# Designing a nanobody loop against a helix-and-tail site on an ANTAR domain protein

The target is an ANTAR domain-containing protein from Actinomycetes; ANTAR domains are best known as RNA-binding modules in bacterial regulators. The site considered here poses a mixed chemical problem. Its helices offer greasy leucine and isoleucine beside arginine, glutamate and glutamine, so a binder must cover oil without stranding charge. Next to them runs a loop rich in glycine and serine, with small side chains and much exposed backbone. Such a loop gives a binder little to grip except hydrogen bonds and close packing.

The binder is a nanobody, a single antibody domain that reaches its target mainly through three loops, CDR1 to CDR3. Numbering is sequential along each chain, so it may differ from standard antibody schemes. No experiment stands behind what follows: structures and effects on binding alike come from a structure prediction model and its scoring of the interface.

Target sequence: MDRNEELERQVAQLKSGLEARGRVGIAIGLMMERYHLADEQAFELLVRISQAENRKLKIIAEEIIGGRDVSAGSEGPEA

Starting nanobody: QVQLQESGGGLVQAGDSLRLSCAASGRTSSKYDLGWFRQAPGKEREFVAGIRWSSGSTHYADFVKGRFTISRDNVKNTVYLQMNSLKPEDTAVYYCAATPQGLDIRDEALYLYWGQGTQVTVSS

Folding the sequences together gives this model.
């Protein structure tokens, strides 16, 4: 692999990383608005979900952007 | 930042009762709901019970079947898990955990703060 091909690969990797950070930021903002969370709570929650499901942070972020809802599905006491 | 400390674990016989406590401190507990989880050796951690801090409403895993009761003391900022009719299958480390209010209380992934756990061992 010549030097130009290596540089092109490195640039692509950096662009992919920047895009992922942008999508995570959007997901954080959506979570803050939807669930009345502080930014640190939203970020911690996103990281926690990523760790619990053993899935990359960007993937969880894309699901949130796509409408994944983490609000309570069952309110009230269990009868 | 919420700090959680469990207590009340120990070694008991099948059929015995045990009460676990979880003391919450730090930033206001009114922003969080509390739950109990357990993890037996070699198994995944599982939801046991949860309580909505403001309403007091309670939620239980199906395997509890009325044997465990979760309750709270708002003055002490403490949540209790009363465990009756204990079985060897209940042997696990029990964790207290906190999740922001209004989220799915059964979903472990949504719990931000966790205690260190307290061991419960039920011998036959």
């Amino acid at each position: 692999m010549d030097r130009n091909e290596e540089l092109e690969r490195q640039v692509a990797q950096l662009k992919s990383g920047l895009e992922a950070r942008g999508r995570v930021g959007i997901a954080i903002g959506l979570m803050m608005e939807r669930y009345h969370l502080a930014d640190e709570q939203a970020f911690e929650l996103l990281v926690r979900i990523s760790q619990a499901e053993n899935r990359k942070l960007k993937i969880i972020a894309e699901e949130i952007i796509g409408g994944r809802d983490v609000s309570a599905g069952s309110e009230g006491p269990e009868a | 930042q919420v700090q959680l400390q469990e207590s009340g674990g120990g070694l008991v016989q099948a059929g015995d009762s045990l009460r676990l406590s979880c003391a919450a401190s730090g930033r206001t507990s009114s922003k969080y709901d509390l739950g109990w989880f357990r993890q037996a050796p070699g198994k995944e951690r599982e939801f046991v019970a949860g309580i909505r801090w403001s309403s007091g409403s309670t939620h239980y895993a199906d395997f509890v079947k009325g044997r465990f009761t979760i309750s709270r003391d708002n003055v002490k900022n403490t949540v209790y898990l009363q465990m009756n009719s204990l079985k060897p299958e209940d042997t696990a480390v029990y964790y207290c955990a906190a999740t922001p209010q209004g989220l799915d209380i059964r979903d472990e992934a949504l719990y931000l703060y966790w205690g260190q756990g307290t061991q419960v061992t039920v011998s036959s």

The starting nanobody has no dependable predicted placement on the target. Each step below makes one or more swaps in the working design, which changes only when a step improves on it.

## Step 1: P100L

What happens when the proline at binder position 100, early in CDR3, becomes leucine?

Prediction: a predicted loss, so the working design stays as it is. Proline is rigid and leucine is flexible and greasy, but neither version is placed reliably on the target. The contacts therefore cannot explain the result.

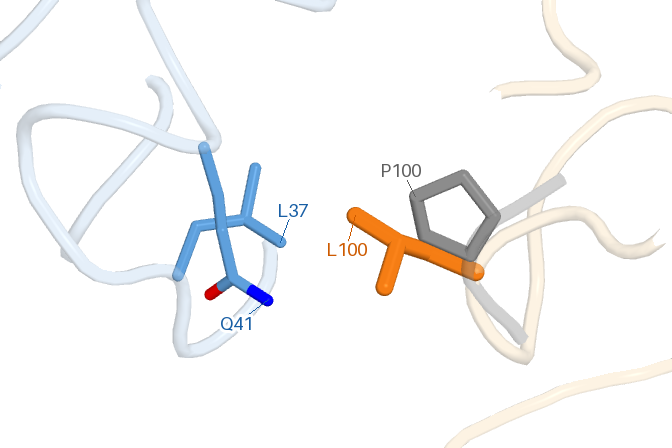
Close-up of P100L, with the old side chain in gray, the new one in orange and target residues L37 and Q41 in blue. These views use one predicted model apiece and draw its polar contacts as dashes; the text goes by what most predictions agree on, which may be fewer bonds.

## Step 2: T58F and D104F

Two phenylalanines go in together, one replacing T58 in CDR2 and one replacing D104 in CDR3. Do the added aromatic rings help?

Prediction: the pair is predicted to diminish binding, and neither swap is kept. D104 gives up a negative charge and T58 a small polar side chain. With no trustworthy placement before or after, the loss cannot be assigned to either position or traced to a contact.

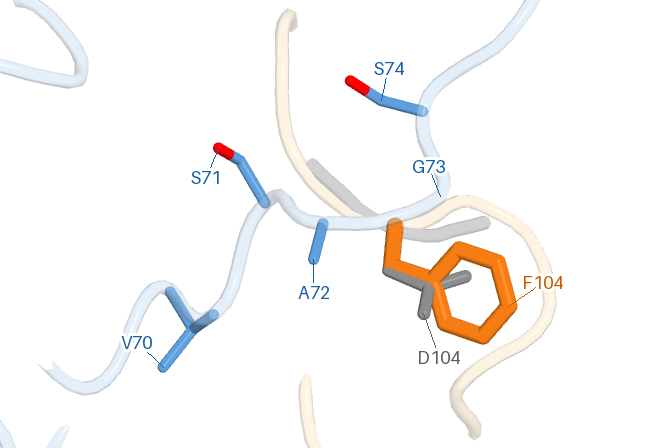
Close-up of D104F beside target residues V70, S71, A72, G73 and S74.

## Step 3: D104H

Here binder D104 changes alone, to histidine. Does a ring that can also form hydrogen bonds suit this CDR3 position?

Prediction: another predicted loss, and D104 remains in the working design. Histidine removes the full negative charge while keeping some polarity. Once more the model gives no reliable placement for either version, so the reason stays open.

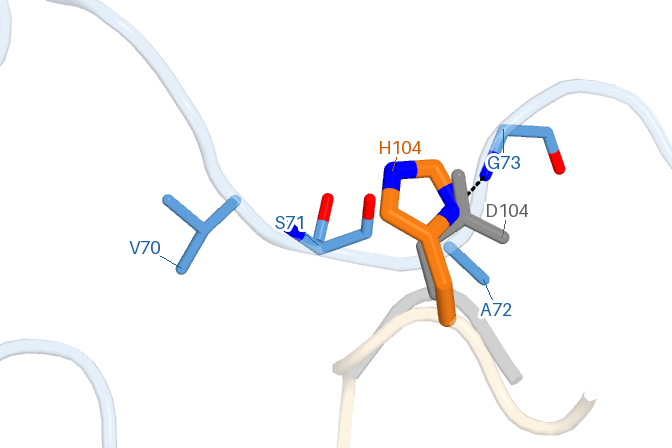
Close-up of D104H beside target residues V70, S71, A72 and G73.

## Step 4: T58I, P100N, G102Y and D107K

Four swaps arrive at once: T58I in CDR2, and P100N, G102Y and D107K along CDR3. What does the combination do?

Prediction: a large predicted gain, and all four swaps enter the working design. The complex now has a placement that can be read. The side chain of binder N100 hydrogen-bonds to the backbone of target Y35, and that of K107 to the backbone of target V70. Binder Y102 lies against target Y35 and H36, while I58 has no lasting contact. The new polar and aromatic side chains probably help hold CDR3 in place, but four changes made together leave their separate shares unknown.

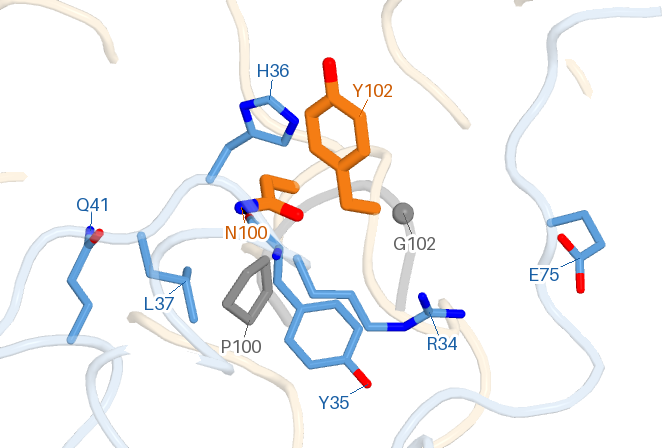
Close-up of G102Y and P100N beside target residues R34, Y35, H36, L37, Q41 and E75.

## Step 5: I105S and L112W

Both swaps fall in CDR3. I105 shrinks to a polar serine, and L112 grows into tryptophan. Can the loop take both?

Prediction: a large predicted loss, and the working design is unchanged. Before the swaps, binder L112 packs against target L37, Q41 and L45, and its backbone hydrogen-bonds to target R48. I105 has no steady contact to lose. Afterwards no reliable placement remains. Tryptophan may be too large for leucine's place, though this step cannot separate it from the serine.

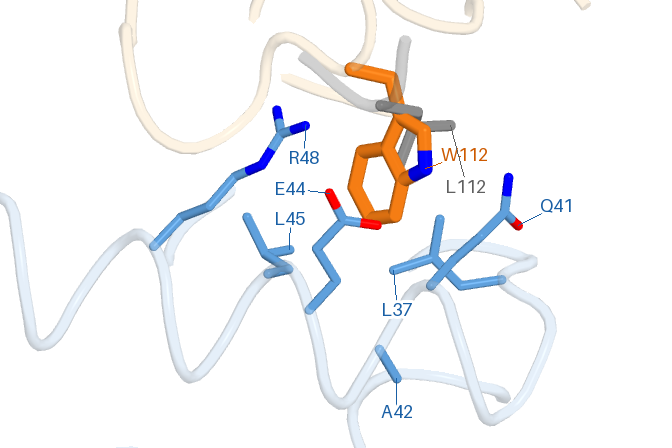
Close-up of L112W beside target residues L37, Q41, A42, E44, L45 and R48.

## Step 6: L112Y

Would tyrosine, an aromatic side chain with a polar end, do in place of leucine at binder position 112?

Prediction: on its own, this swap is predicted to diminish binding greatly, and L112 stays. The leucine's packing on target L37, Q41 and L45 can no longer be counted on, nor can its backbone bond to target R48. Tyrosine is larger and more polar than leucine, a likely reason for the poor fit.

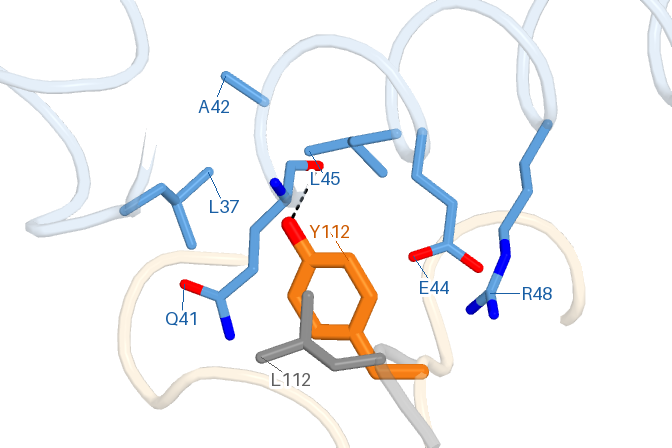
Close-up of L112Y beside target residues L37, Q41, A42, E44, L45 and R48.

## Step 7: Y102K

Binder Y102 is one of the CDR3 residues brought in at step 4. What if it becomes lysine, long and positively charged?

Prediction: a large predicted loss from this single swap, so Y102 is retained. The tyrosine lies against target Y35 and H36, both of which carry rings. Lysine has no ring to offer them, which may be why the predicted placement falls apart.

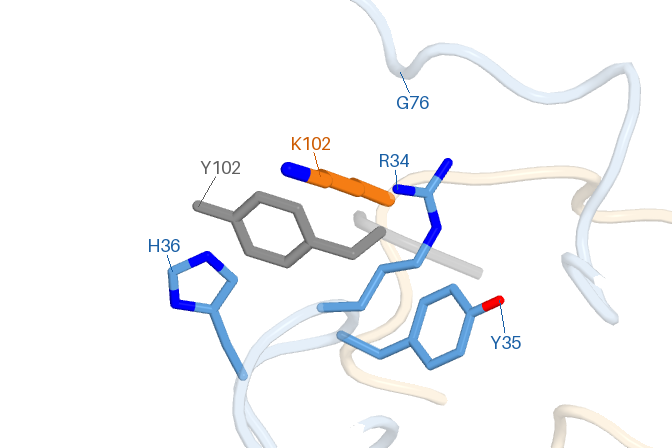
Close-up of Y102K, laid onto the earlier design's pose, beside target residues R34, Y35, H36 and G76.

## Step 8: L112N

Asparagine is close to leucine in size but polar. Does it serve at binder position 112?

Prediction: binding is predicted to fall sharply, and the working design keeps L112. The leucine packs on target L37, Q41 and L45, and the variant has no dependable placement in which to do the same. Since size hardly changes, the likelier cause is polarity: asparagine is a poor partner for the greasy L37 and L45.

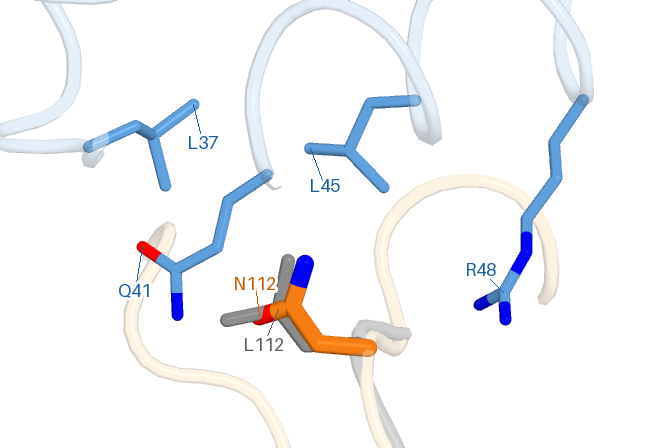
Close-up of L112N, laid onto the earlier design's pose, beside target residues L37, Q41, L45 and R48.

## Step 9: Y32I and Y113R

Two tyrosines are replaced together: Y32 in CDR1 by isoleucine, and Y113 at the end of CDR3 by arginine. What follows?

Prediction: a predicted gain, and both swaps join the working design. Binder Y32 had only a marginal contact with target Q41, and I32 has no steady one. Y113 gave a hydrogen bond to Q41, whereas R113 forms a salt bridge with target E44. Binder E108 and A109 also gain backbone hydrogen bonds to target R48. On the other side of the ledger, L112 stops packing on target L37, and binder R45 now sits near the like-charged R48. Pairing opposite charges at E44 plausibly helps, but the two swaps were not tested apart.

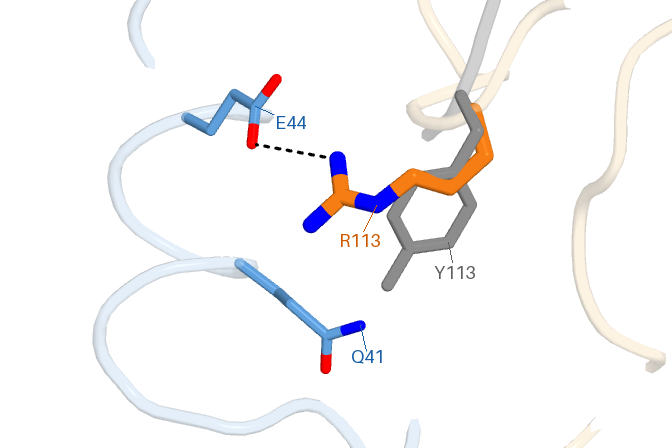
Close-up of Y113R beside target residues Q41 and E44.

## Step 10: A109D and Y111W

In CDR3, A109 takes on a negative charge as aspartate, and Y111 becomes the bulkier tryptophan. How does the loop respond?

Prediction: a large predicted loss, and neither swap is adopted. Binder A109 and Y111 both touch target R48 through backbone hydrogen bonds, which do not directly use the side chains being changed. A negative charge near R48 might even have been expected to help. The contacts do not say why it fails, or which swap matters more.

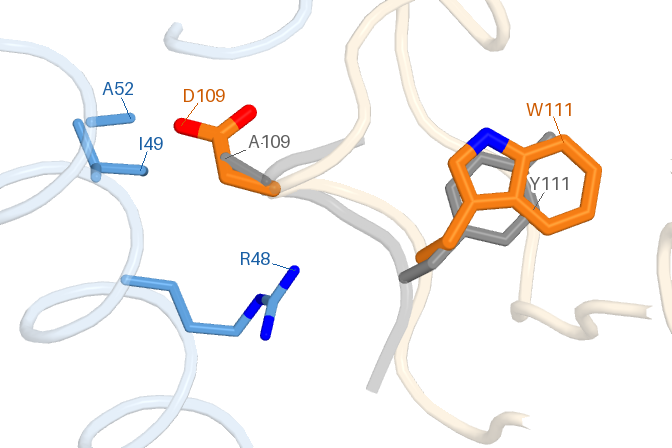
Close-up of A109D and Y111W, laid onto the earlier design's pose, beside target residues R48, I49 and A52.

## Step 11: N100G, Y102T, L103S and L112I

Four CDR3 positions change: N100 to glycine, Y102 to threonine, L103 to serine and L112 to isoleucine. Can the loop still hold on?

Prediction: binding is predicted to drop by a large margin, and the working design stands. Binder N100 had bonded to the backbone of target Y35, Y102 had packed on Y35 and H36, L103 on Y35 and L45, and L112 on Q41, E44 and L45. None of these contacts survives in a reliable placement. Three of the swaps shorten the side chain, which probably costs contact, but the shares of the four cannot be told apart.

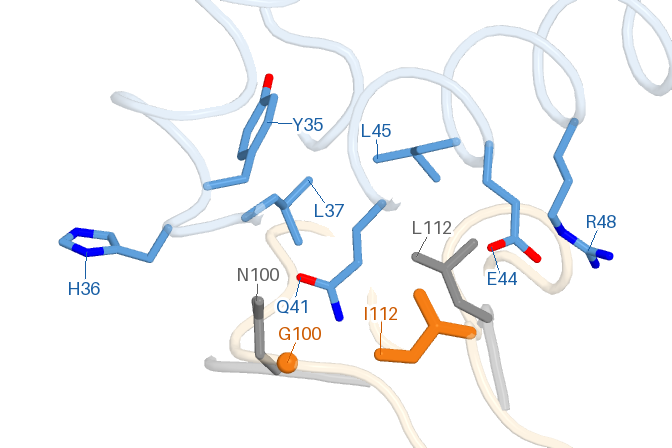
Close-up of L112I and N100G, laid onto the earlier design's pose, beside target residues Y35, H36, L37, Q41, E44, L45 and R48.

## Step 12: L112A and R113L

Neighbors at the end of CDR3 change together, with L112 trimmed to alanine and R113 replaced by uncharged leucine. What is the effect?

Prediction: a large predicted loss, and both original residues stay. L112 had packed on target Q41, E44 and L45, and R113 had formed a salt bridge with E44. Alanine offers less surface and leucine cannot pair with a charge, so either swap could plausibly do harm. The step does not show which one does.

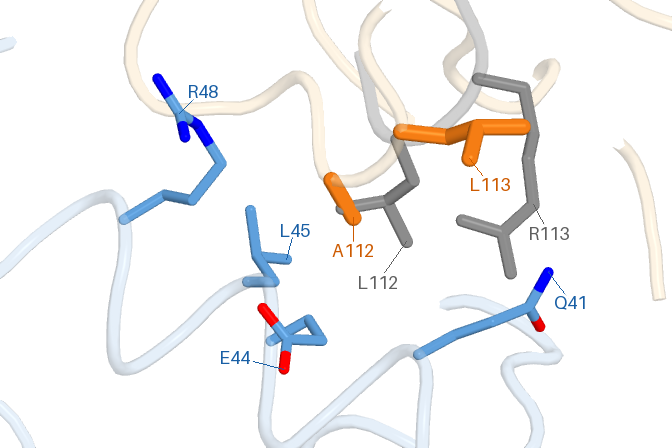
Close-up of L112A and R113L beside target residues Q41, E44, L45 and R48.

## Step 13: D104N

Binder position 104 returns, now in a design with a readable placement. What if D104 becomes asparagine, nearly the same size but neutral?

Prediction: this lone swap is predicted to boost binding, and N104 enters the working design. The backbone bond to target S71 remains. The new side chain adds hydrogen bonds to the backbone of target S71 and G73, and packs on E75 as well as S71. Nearby, binder H59 and R106 gain side-chain bonds to the backbone of E75, and I105 gains a backbone bond to it. Removing a negative charge close to the negative E75 is a likely part of the reason.

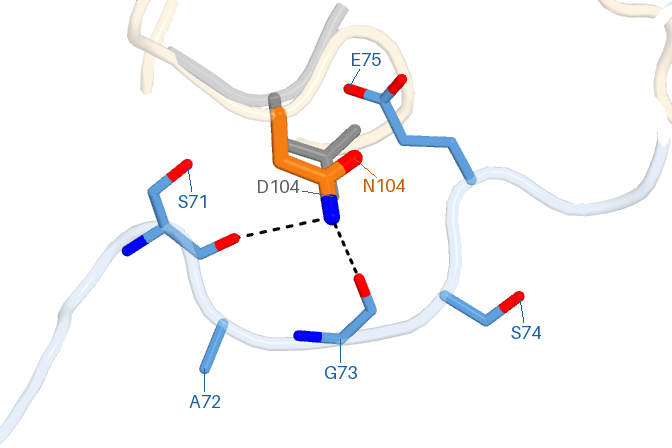
Close-up of D104N beside target residues S71, A72, G73, S74 and E75.

## Step 14: I58K, I105F, A109P and Y111E

One CDR2 swap, I58K, joins three in CDR3: I105F, A109P and Y111E. Does the interface tolerate them?

Prediction: a large predicted loss, with nothing carried forward. Binder I58 had packed on target A79 and shared a backbone-to-backbone hydrogen bond with it. I105 had packed on E75 and bonded to it through its backbone, and A109 and Y111 had both made backbone bonds to R48. No dependable placement is left. Proline restricts the backbone and may disturb the loop at 109, but any of the four could contribute.

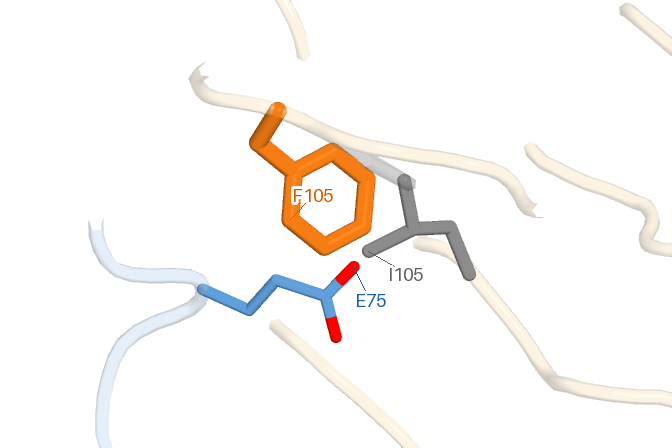
Close-up of I105F, laid onto the earlier design's pose, beside target residue E75.

## Step 15: N104H and L110F

Two rings enter CDR3, histidine for N104 and phenylalanine for L110. Is there room for them?

Prediction: binding is predicted to suffer a large loss, and the working design does not change. This time the placement stays readable. Binder H104 keeps the backbone bond to target S71, but its side chain bonds to the backbone of S74 instead of S71 and G73, and it packs on S74 rather than S71 and E75. F110 still covers target L45, I49, V70 and S71. Elsewhere, K107 loses its bond to the backbone of A72, and E108 and A109 lose their backbone bonds to R48, although A109 and L112 now pack on R48. The bulkier rings may push the loop out of register; which one matters more is unknown.

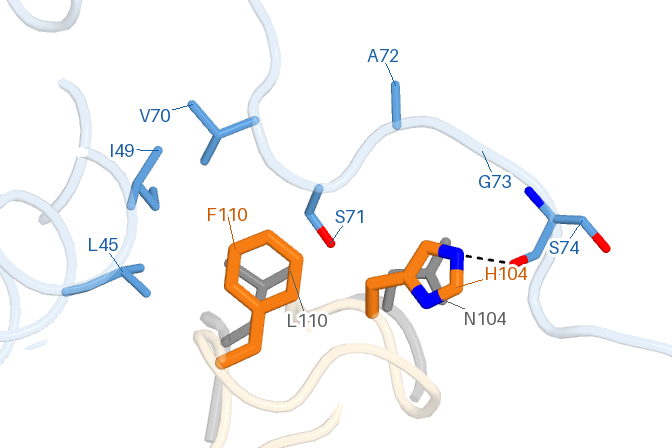
Close-up of N104H and L110F beside target residues L45, I49, V70, S71, A72, G73 and S74.

## Step 16: L112R

Target E44 lies beside binder L112. Would arginine at 112 make use of that negative charge?

Prediction: no, this single swap brings a large predicted loss, and L112 stays in place. The leucine's packing on target Q41, E44 and L45 is no longer reliably predicted. Arginine is longer and charged, probably a poor match for the greasy L45 despite the nearby glutamate.

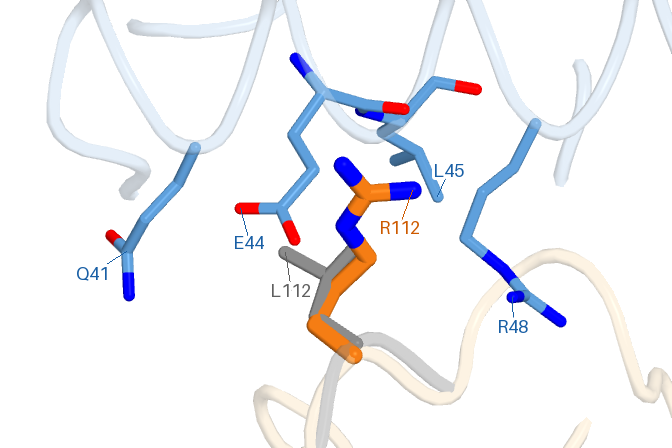
Close-up of L112R, laid onto the earlier design's pose, beside target residues Q41, E44, L45 and R48.

## Step 17: I105Y

Can tyrosine take over from isoleucine at binder position 105, in the middle of CDR3?

Prediction: a predicted loss, plain rather than large, and I105 is kept. The isoleucine packs on target E75 and its backbone bonds there, while Y105 has no steady contact. The CDR2 side weakens too: binder R52 loses its salt bridge with E75, S57 its packing on E78, and I58 its backbone bond with A79. Tyrosine's greater bulk may be what unsettles this edge.

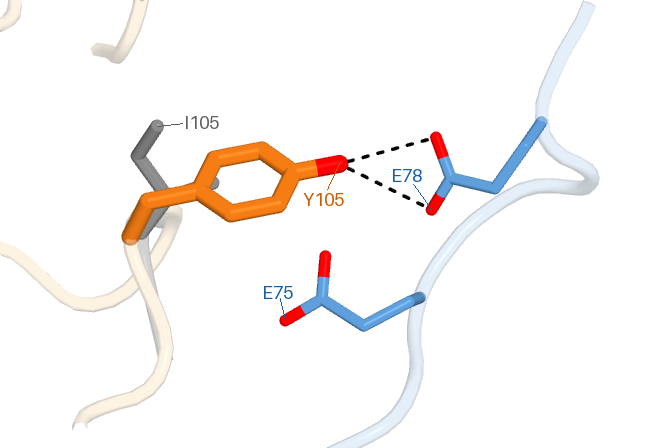
Close-up of I105Y beside target residues E75 and E78.

## Step 18: A109E and L110T

Side by side in CDR3, A109 becomes the long, negative glutamate and L110 the smaller, more polar threonine. What is the net effect?

Prediction: together they are predicted to diminish binding, and the working design remains as before. Binder E109 packs on target R48, I49 and A52 but gives up the backbone bond to R48. T110 keeps only a faint contact with L45, where L110 had packed on L45, I49, V70 and S71. Farther off, I58 loses its packing on A79, L103 its packing on L45, and N104 its bond to the backbone of G73. The lost greasy surface at 110 is a plausible cause, though the swaps were not separated.

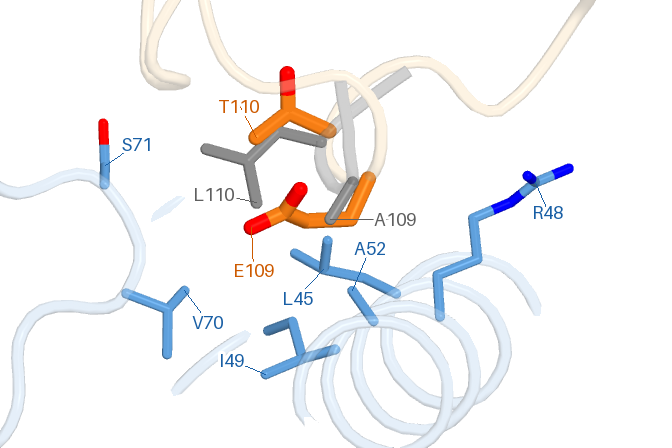
Close-up of A109E and L110T beside target residues L45, R48, I49, A52, V70 and S71.

## The design that comes out ahead

The best design is the one that stood after step 13. It carries seven swaps from the start: Y32I, T58I, P100N, G102Y, D104N, D107K and Y113R. Overall it shows a large predicted gain over the starting nanobody, with a confidently modelled interface.

Final nanobody: QVQLQESGGGLVQAGDSLRLSCAASGRTSSKIDLGWFRQAPGKEREFVAGIRWSSGSIHYADFVKGRFTISRDNVKNTVYLQMNSLKPEDTAVYYCAATNQYLNIRKEALYLRWGQGTQVTVSS

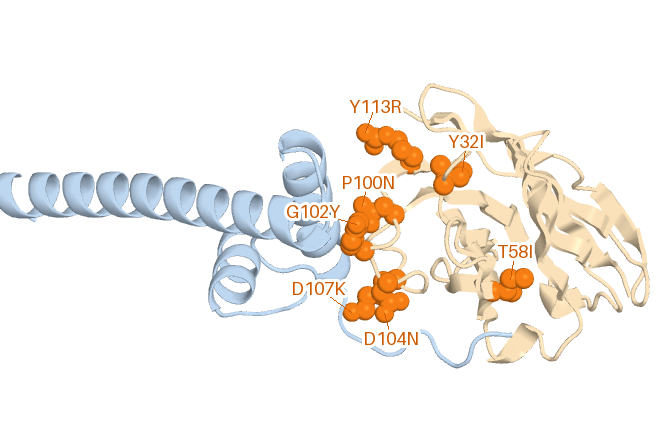
The whole final complex, with the target in pale blue, the binder in pale orange and the side chains that differ from the start as orange spheres.

## What this target wants from a binder

The predictions favor a CDR3 that does most of the work, with CDR2 supporting it along the target's tail.

The clearest demand is at binder position 112, beside target Q41, E44 and L45. Leucine is favored there: tyrosine, asparagine and arginine each bring a large predicted loss alone, and tryptophan, isoleucine and alanine do no better in combinations. Position 102 favors an aromatic side chain against target Y35 and H36, since lysine alone is costly. Position 104 favors small, neutral and polar asparagine facing the glycine-serine loop. Aspartate is predicted to be weaker, and losing its charge is not enough by itself, as histidine and phenylalanine did not help in the steps that tried them.

At 105, isoleucine is favored over tyrosine, and the serine and phenylalanine combinations also lost. Leucine at 110 covers target L45, I49, V70 and S71, but its replacements were only tried alongside other swaps. The same doubt applies to 109 and 111, whose backbones bond to target R48: every change there came in company, and every such step lost.

Other preferences are more tentative. Arginine at 113 suits target E44 on charge grounds, while asparagine at 100 and lysine at 107 reach exposed target backbone; all three arrived with other swaps. In CDR2, R52 pairs with target E75, and I58 and H59 help hold the tail, though no step tests R52 or H59 directly. Binder R45, close to the like-charged R48, remains a possible weak point.

What the predictions advise against is bulk or polarity in place of L112, loss of the ring at 102, and a negative charge at 104. They also urge caution with the CDR3 stretch that lines up its backbone against R48, where even a swap that looks sensible on charge can come with a predicted loss.